The target is an archease domain-containing protein from candidate-phyla bacteria: MYKYHILPHTADVRLKVSGKNLNELFEAALAGMNEIIKPGFCAKKTKPEYTQPVALEARNVTELLVGFLSEVLALSHEKKCIFCEVRFLEFLPTKLSAELRGSAQTSFEEDIKAVTYHEAEVRQNPDASWKTVLVFDI

Our starting binder is a nanobody, numbered sequentially along its chain: EVQLVESGGGLVQAGGSLGLSCSASGLTISNKAMGWYRQAPGKQREFVARIYTGGDTDYADTVKGRFTISRDNAKNTVYLQMNSLKPEDTAVYYCSSIVNPKTQYWGQGTLVTVSS

Modelled complex:
């Protein structure tokens, strides 16, 4: 009598981001996520065609970042856009309101299934800069 | 209580320059977008300039290259430097803060008159 088990295998992408302040950390995370979705697209500096408002609250800055990226990801699929730029109207560690600026895109190189909380922990370094790791489920 | 108080308005000749200030109390400008709007007699209030929390700026096409928005977070103050003024710039200038999609605070305004 023999046994076998097919184990699940999920491809994940890990992203390390930093910024000298929280605004830059969130911008770095957005840029990194977009680089996974379509490498090189945002580096072209294509003039944005669309502005999309976004607002959210969270219990802490880590949840705010993951929530922000999750909302951008959902909007990117819904609007068929890559939002390379963000303009923060209000920005606190637990609350943000922003305008996403993006360009139409009908194909993505990678379909991110989720922005996960795995390894996500926004921390301030001794030099007052900010960092985290983000894990994307692909 | 949130207050935005504009100052620096006055009479200036065409081609001249004028600096406006907006002092904020009851809110912290460093975590909010701040802006300037203007209203000429008989016209609707129109956008002039905005500065975002990250430091990016937007300008109305009619003022690009002539006006500069800036902020001093330590003084809780927003500025509008207006150069190469034209009679068409004559208006009441309002400072504004956008807190969220529903909430926007306004100052009382300061009059700028540009004579030909």
């Amino acid at each position: 009598m023999y046994k076998y088990h097919i184990l699940p295998h999920t491809a994940d992408v890990r992203l390390k981001v930093s910024g000298k302040n929280l605004n830059e950390l969130f911008e770095a995370a957005l840029a990194g996520m977009n680089e996974i979705i379509k490498p090189g697209f945002c580096a072209k500096k294509t003039k944005p065609e669309y502005t999309q408002p976004v607002a959210l609250e969270a219990r802490n800055v880590t949840e705010l970042l993951v929530g922000f990226l999750s909302e951008v990801l959902a909007l990117s699929h819904e609007k068929k856009c890559i939002f390379c730029e963000v303009r923060f109207l209000e920005f606190l560690p637990t609350k943000l309101s922003a305008e996403l600026r993006g360009s139409a895109q009908t194909s993505f190189e990678e379909d991110i299934k989720a922005v996960t909380y795995h390894e996500a922990e926004v921390r301030q370094n001794p030099d007052a800069s900010w960092k985290t790791v983000l894990v994307f489920d692909i | 209580e949130v207050q935005l108080v504009e100052s620096g308005g006055g009479l200036v000749q065409a081609g001249g320059s004028l600096g406006l200030s907006c002092s904020a109390s009851g809110l912290t400008i460093s975590n909010k977008a701040m802006g300037w709007y203007r209203q000429a007699p008989g016209k609707q209030r129109e956008f002039v300039a905005r500065i975002y929390t990250g430091g990016d700026t937007d300008y109305a096409d009619t003022v690009k290259g002539r006006f500069t928005i800036s902020r001093d977070n330590a003084k809780n103050t927003v500025y509008l430097q207006m150069n190469s003024l034209k009679p068409e710039d004559t208006a009441v200038y309002y400072c504004s803060s956008i807190v969220n999609p529903k909430t926007q605070y306004w100052g009382q305004g300061t009059l700028v008159t540009v004579s030909s």

Computation, not measurement, supplies every structure and every verdict on whether binding strengthens, weakens or holds.

## Trial 1: Ala33, Asp58, Asn100

We give the binder glutamate in place of Ala33, phenylalanine in place of Asp58 and glutamine in place of Asn100. Predicted affinity falls sharply, and no reliable complex emerges. Originally, Ala33 rests against target Leu89 and hydrogen-bonds to its backbone, Asp58 forms a salt bridge with target Arg101, and Asn100 only grazes the surface. Crowding a charge against leucine may hurt, as may losing the bridge.

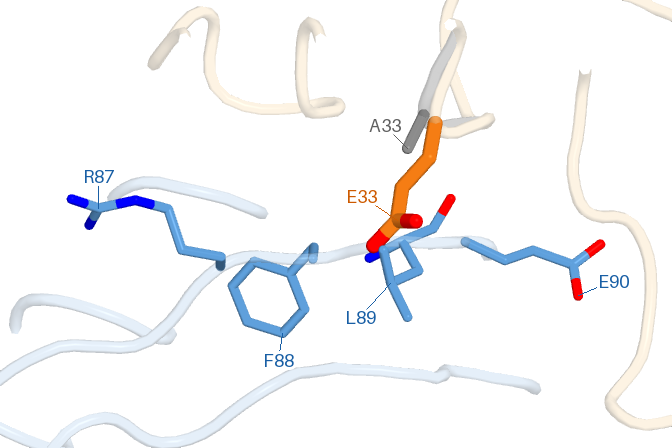
Glutamate (orange) in place of Ala33 (gray), overlaid on the earlier pose, with target residues Arg87 to Glu90 (blue). These views use one predicted model apiece and draw its polar contacts as dashes; the discussion ignores those that don't recur across predictions.

## Trial 2: Tyr52

With methionine in place of Tyr52, predicted binding is weaker. The tyrosine lies across target Arg87, Phe88 and Leu89 and hydrogen-bonds to Glu99 and Arg101. Methionine keeps only Arg87 and Leu89, while binder Asp58 switches its salt bridge from Arg101 to Arg87. A flexible chain probably covers this strand less well than a flat ring.

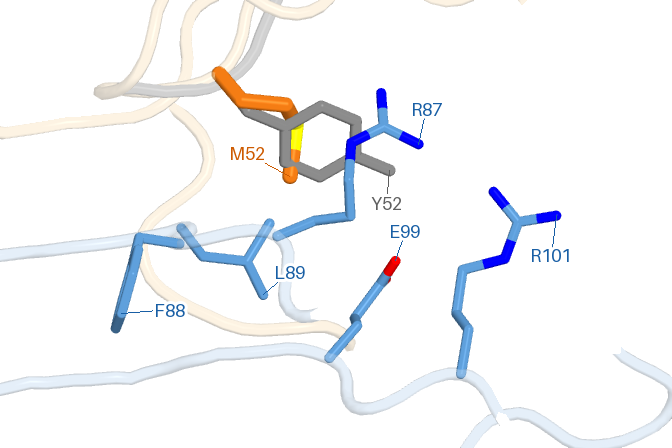
Methionine in place of Tyr52, with target Arg87, Phe88, Leu89, Glu99 and Arg101.

## Trial 3: Tyr52, Asp56, Pro101

Next come asparagine in place of Tyr52, glycine in place of Asp56 and leucine in place of Pro101. The calculation strongly disfavors the set and cannot place the binder with confidence. The proline hardly meets the target, so removing the ring and the aspartate, which both lean on target Arg87, seems the likelier cause.

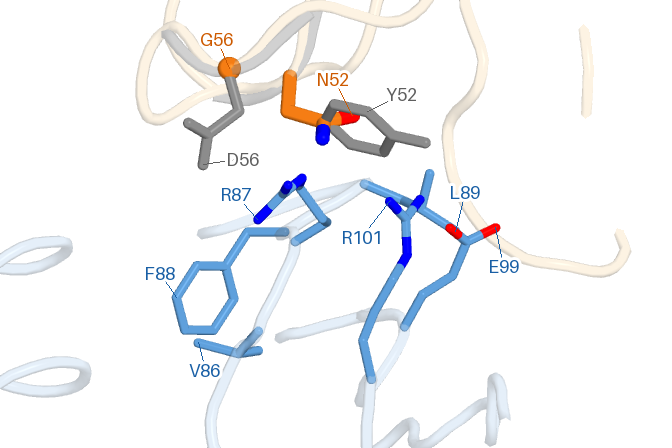
Asparagine in place of Tyr52 and glycine in place of Asp56, overlaid on the earlier pose, with target Val86 to Leu89.

## Trial 4: Thr28

Aspartate in place of Thr28 is predicted to be tolerated, with little change. Neither side chain at this CDR1 position steadily contacts the target, and the starting design remains the incumbent.

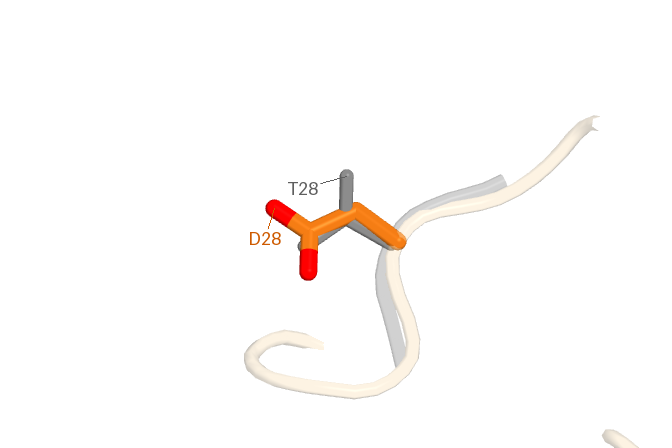
Aspartate in place of Thr28, with no target residue near enough to draw.

## Trial 5: Ala33, Tyr52, Gly54, Asp58

Now take proline in place of Ala33, tryptophan in place of Tyr52, alanine in place of Gly54 and leucine in place of Asp58. This variant is far inferior by the score, with no dependable pose. Proline lacks an amide hydrogen, which could break the backbone pairing with target Leu89, and leucine cannot form the salt bridge to target Arg101. We cannot apportion the blame.

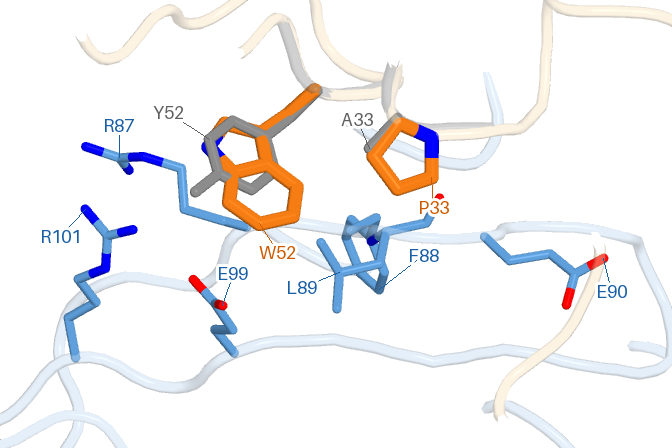
Tryptophan in place of Tyr52 and proline in place of Ala33, overlaid on the earlier pose, with target Arg87 to Glu90.

## Trial 6: Asn31, Thr53, Asp56, Gln104

Here we have serine in place of Asn31, valine in place of Thr53, asparagine in place of Asp56 and glutamate in place of Gln104. Predicted affinity rises, and all four enter the incumbent.

Ser31 preserves the backbone bond to target Phe91. Val53 gives up a hydrogen bond to target Asn23 and contact with Glu90, but still sits against Phe88 and Phe91, rings that may prefer a nonpolar neighbor. Asn56 loses the salt bridge to target Arg87 but escapes a like charge at Glu27. Binder Glu104 makes no lasting contact. No single substitution can claim the gain.

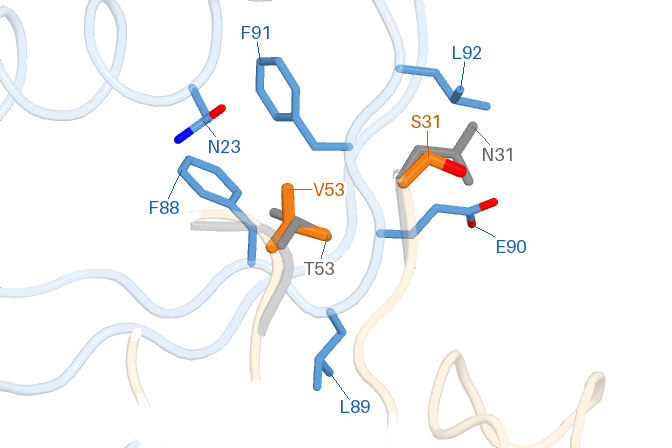
Valine in place of Thr53 and serine in place of Asn31, with target Asn23 and Phe88 to Leu92.

## Trial 7: Thr28

On this background, aspartate in place of Thr28 again leaves predicted binding essentially unchanged. The position still does not engage the target, and the incumbent keeps threonine.

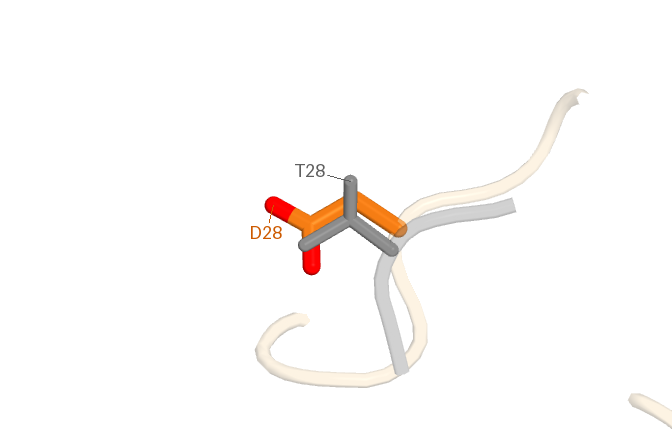
Aspartate in place of Thr28, with no target residue in drawing range.

## Trial 8: Asn100

Serine in place of Asn100 is favored by the calculation and joins the incumbent. Neither residue at this CDR3 position holds a steady contact with the target, so the contacts do not explain the gain.

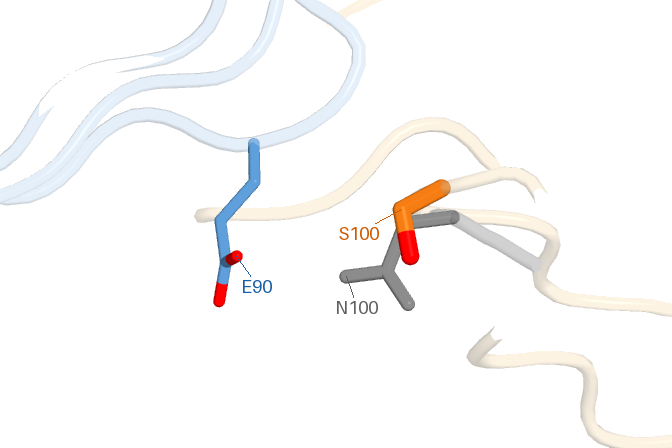
Serine in place of Asn100, with target Glu90.

## Trial 9: Lys32, Tyr52, Asn56

Consider histidine in place of Lys32, phenylalanine in place of Tyr52 and glutamate in place of Asn56. Predicted binding is stronger, and we carry all three forward.

His32 trades a salt bridge with target Glu90 for a hydrogen bond and packing there. Phe52 loses the hydrogen bond to target Arg101 but covers Phe88 as well as Arg87 and Leu89. Glu56 stays against target Arg87, despite bringing negative charge back near Glu27. Elsewhere, binder Arg50 gains a salt bridge to target Glu99 while approaching the like-charged Arg101, Val53 regains target Glu90, and Ser31 leaves target Leu92. Removing the tyrosine hydroxyl may make room for Arg50, though this trial does not isolate that.

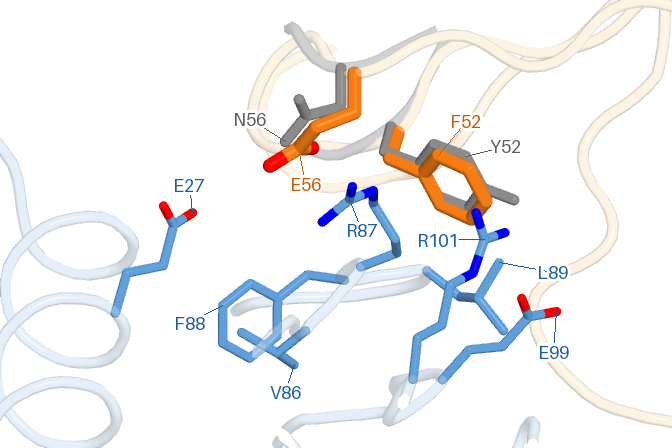
Phenylalanine in place of Tyr52 and glutamate in place of Asn56, with target Glu27, Val86 to Leu89, Glu99 and Arg101.

## Trial 10: Ile29, Val53, Gly54, Val99

We put phenylalanine in place of each of Ile29, Val53 and Gly54, and alanine in place of Val99. The combination is predicted to be severely damaging, and yields no trustworthy pose. Adjacent rings in CDR2 may crowd the target around Asn23 and Phe88, while alanine would offer less of Val99's packing against target Leu89 and Glu90.

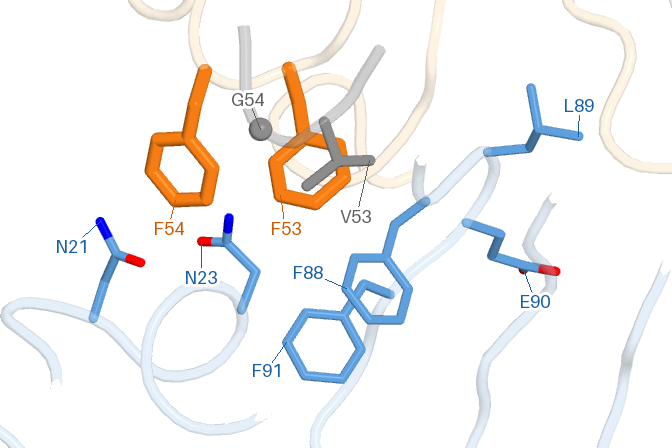
Phenylalanine in place of Val53 and Gly54, with target Asn21, Asn23 and Phe88 to Phe91.

## Trial 11: Val53, Ile98, Val99

With alanine in place of Val53, aspartate in place of Ile98 and threonine in place of Val99, predicted affinity falls steeply. Ala53 keeps target Phe88 but no longer reaches Glu90 or Phe91. Thr99 merely brushes target Leu89 and Glu90, Asp98 brings charge near that leucine, and binder Arg50 and Asp58 lose their salt bridges. Diminished nonpolar packing is a plausible cause.

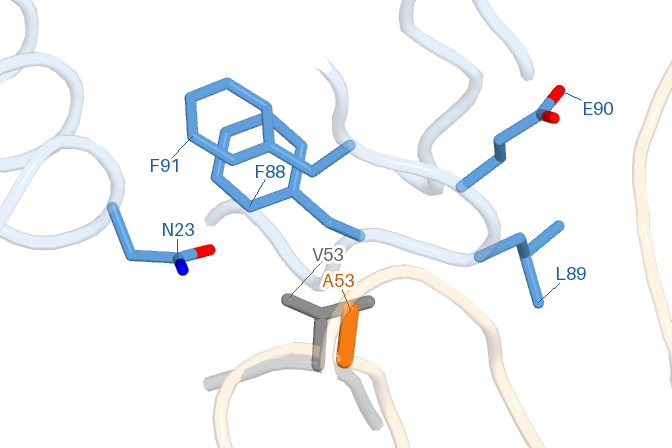
Alanine in place of Val53, with target Asn23 and Phe88 to Phe91.

## Trial 12: Ser31

Arginine in place of Ser31 is strongly disfavored by the calculation. The backbone bond to target Phe91 survives and contact with Leu92 is added, so the contacts give no clear reason. Perhaps a long, charged side chain is costly to accommodate here.

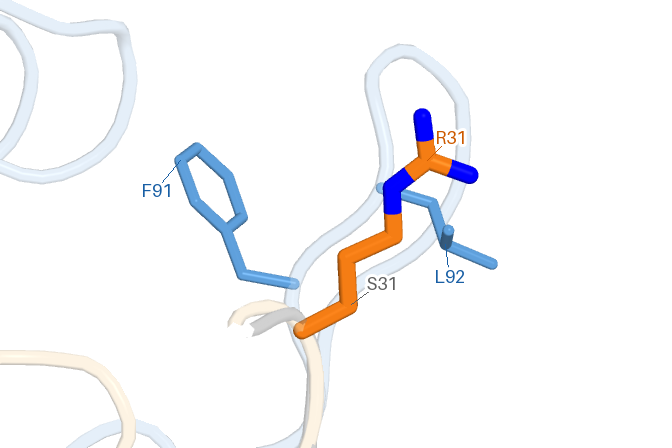
Arginine in place of Ser31, with target Phe91 and Leu92.

## Trial 13: Ser31, Gly54, Glu56

This trial combines valine in place of Ser31, glutamate in place of Gly54 and leucine in place of Glu56. Predicted binding is much weaker. Val31 adds contact with target Leu92, and Leu56 stays on target Arg87. Glu54 reaches that arginine and the backbone of target Phe88, but sits near Glu27. Repulsion there, or losing glycine's backbone freedom, may outweigh the new contacts.

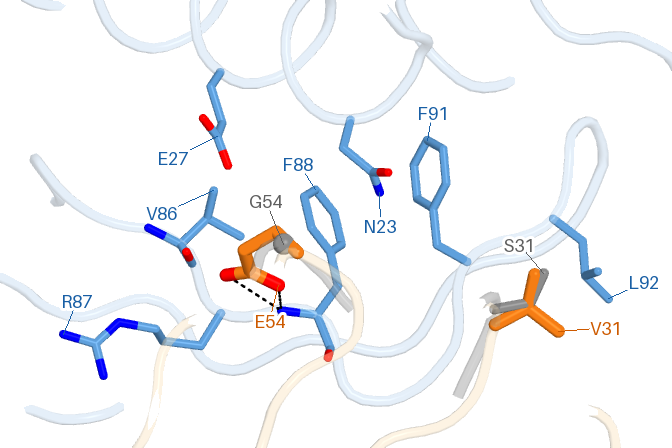
Valine in place of Ser31 and glutamate in place of Gly54, with target Glu27, Arg87, Phe88, Phe91 and Leu92.

## Trial 14: Ser31, Phe52, Val53

Threonine in place of Ser31, tyrosine in place of Phe52 and leucine in place of Val53 make a design far inferior by the score. Thr31 touches target Leu92. Tyr52 hydrogen-bonds to target Glu99 and Arg101, while binder Arg50 loses its bridge to Glu99. Leu53 forfeits the backbone bond to target Phe88, suggesting that its extra length pushes the loop out of position.

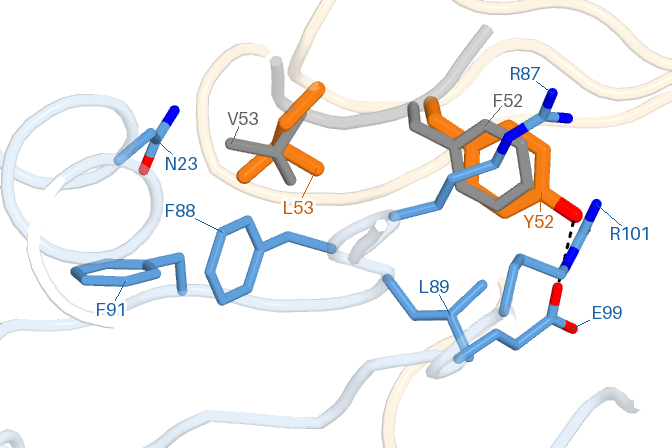
Tyrosine in place of Phe52 and leucine in place of Val53, with target Arg87 to Leu89, Phe91, Glu99 and Arg101.

## Trial 15: Val53

What about phenylalanine in place of Val53 alone? Predicted affinity plunges, and no convincing complex forms. Valine fits against target Phe88, Glu90 and Phe91 right where the backbones pair, and a ring probably needs more room than that allows.

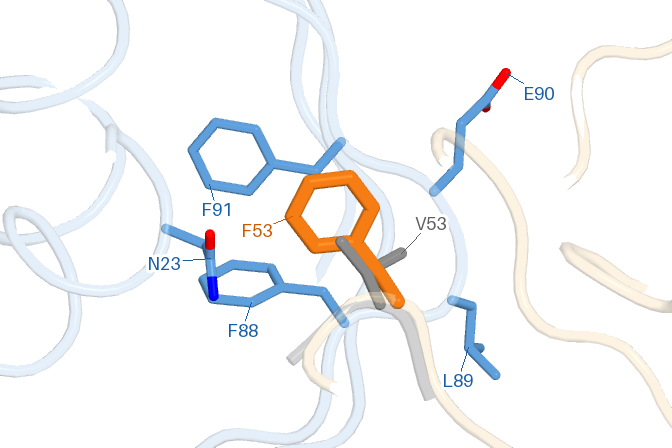
Phenylalanine in place of Val53, with target Asn23 and Phe88 to Phe91.

## Trial 16: His32, Phe52, Glu56

Lysine in place of His32, tyrosine in place of Phe52 and aspartate in place of Glu56 restore the starting residues here, and are predicted to be very damaging. Salt bridges to target Glu90 and Arg87 return, as do the tyrosine's hydrogen bonds. However, binder Val99 loses its packing on target Leu89 and its backbone bond to Ser97. The added polar contacts apparently cannot compensate for a less well-seated CDR3.

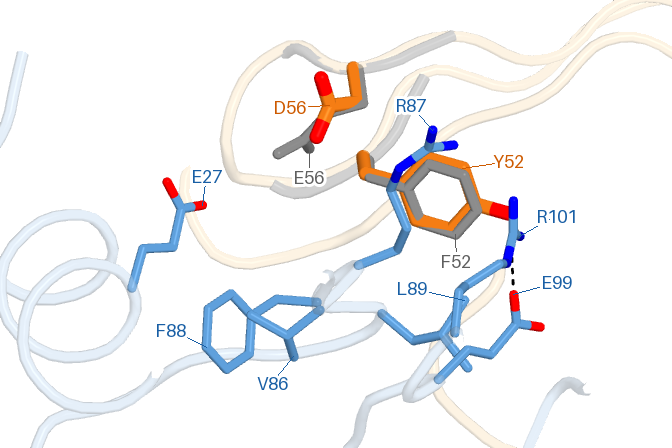
Tyrosine in place of Phe52 and aspartate in place of Glu56, with target Glu27, Val86 to Leu89, Glu99 and Arg101.

## Trial 17: Ala33, Val53, Val99

We try valine in place of Ala33, phenylalanine in place of Val53 and alanine in place of Val99. Predicted binding is far weaker, and the pose is uncertain. Phe53 alone already produces such a result, so we learn little about the other two positions, which both rest on target Leu89 in the incumbent.

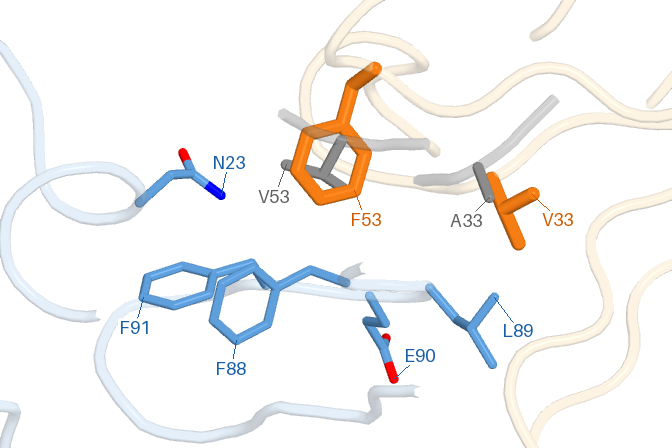
Phenylalanine in place of Val53 and valine in place of Ala33, with target Asn23 and Phe88 to Phe91.

## What the target wants

The best design is the incumbent from trial 9: EVQLVESGGGLVQAGGSLGLSCSASGLTISSHAMGWYRQAPGKQREFVARIFVGGETDYADTVKGRFTISRDNAKNTVYLQMNSLKPEDTAVYYCSSIVSPKTEYWGQGTLVTVSS

It differs from the start by Ser31, His32, Phe52, Val53, Glu56, Ser100 and Glu104. Its predicted binding is far stronger, and its interface is modelled with confidence.

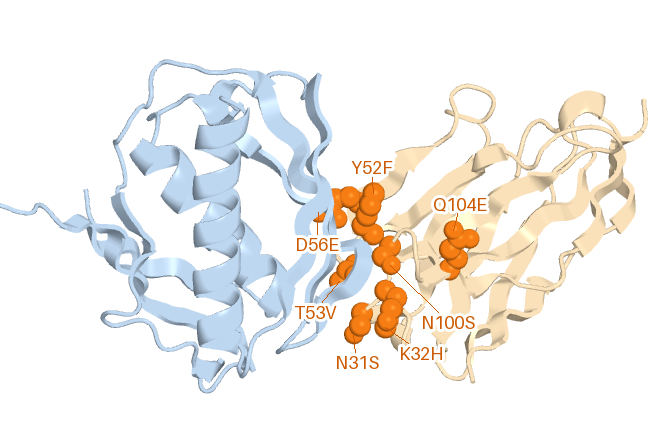
The final complex, with the target pale blue, the binder pale orange and the substituted side chains as orange spheres.

The predictions favor a binder that pairs its backbone, at positions 31, 33 and 53, with target Phe91, Leu89 and Phe88. Compact side chains appear to suit that close approach: serine, alanine and valine, respectively. Around these, the favored design has phenylalanine at 52 across target Arg87 to Leu89, histidine at 32 on target Glu90, and valine at 99 on target Leu89 and Glu90. Binder Arg50 and Asp58 complement target Glu99 and Arg101, and serine at 100 helps for reasons we cannot see.

The clearest things to avoid are arginine at 31, methionine at 52 and phenylalanine at 53, each disfavored alone. Replacing Ala33, Gly54 or Val99 also looks risky, though those substitutions appear only in combinations. Overall, the predictions favor snug packing and intact backbone pairing over simply adding bulk or salt bridges.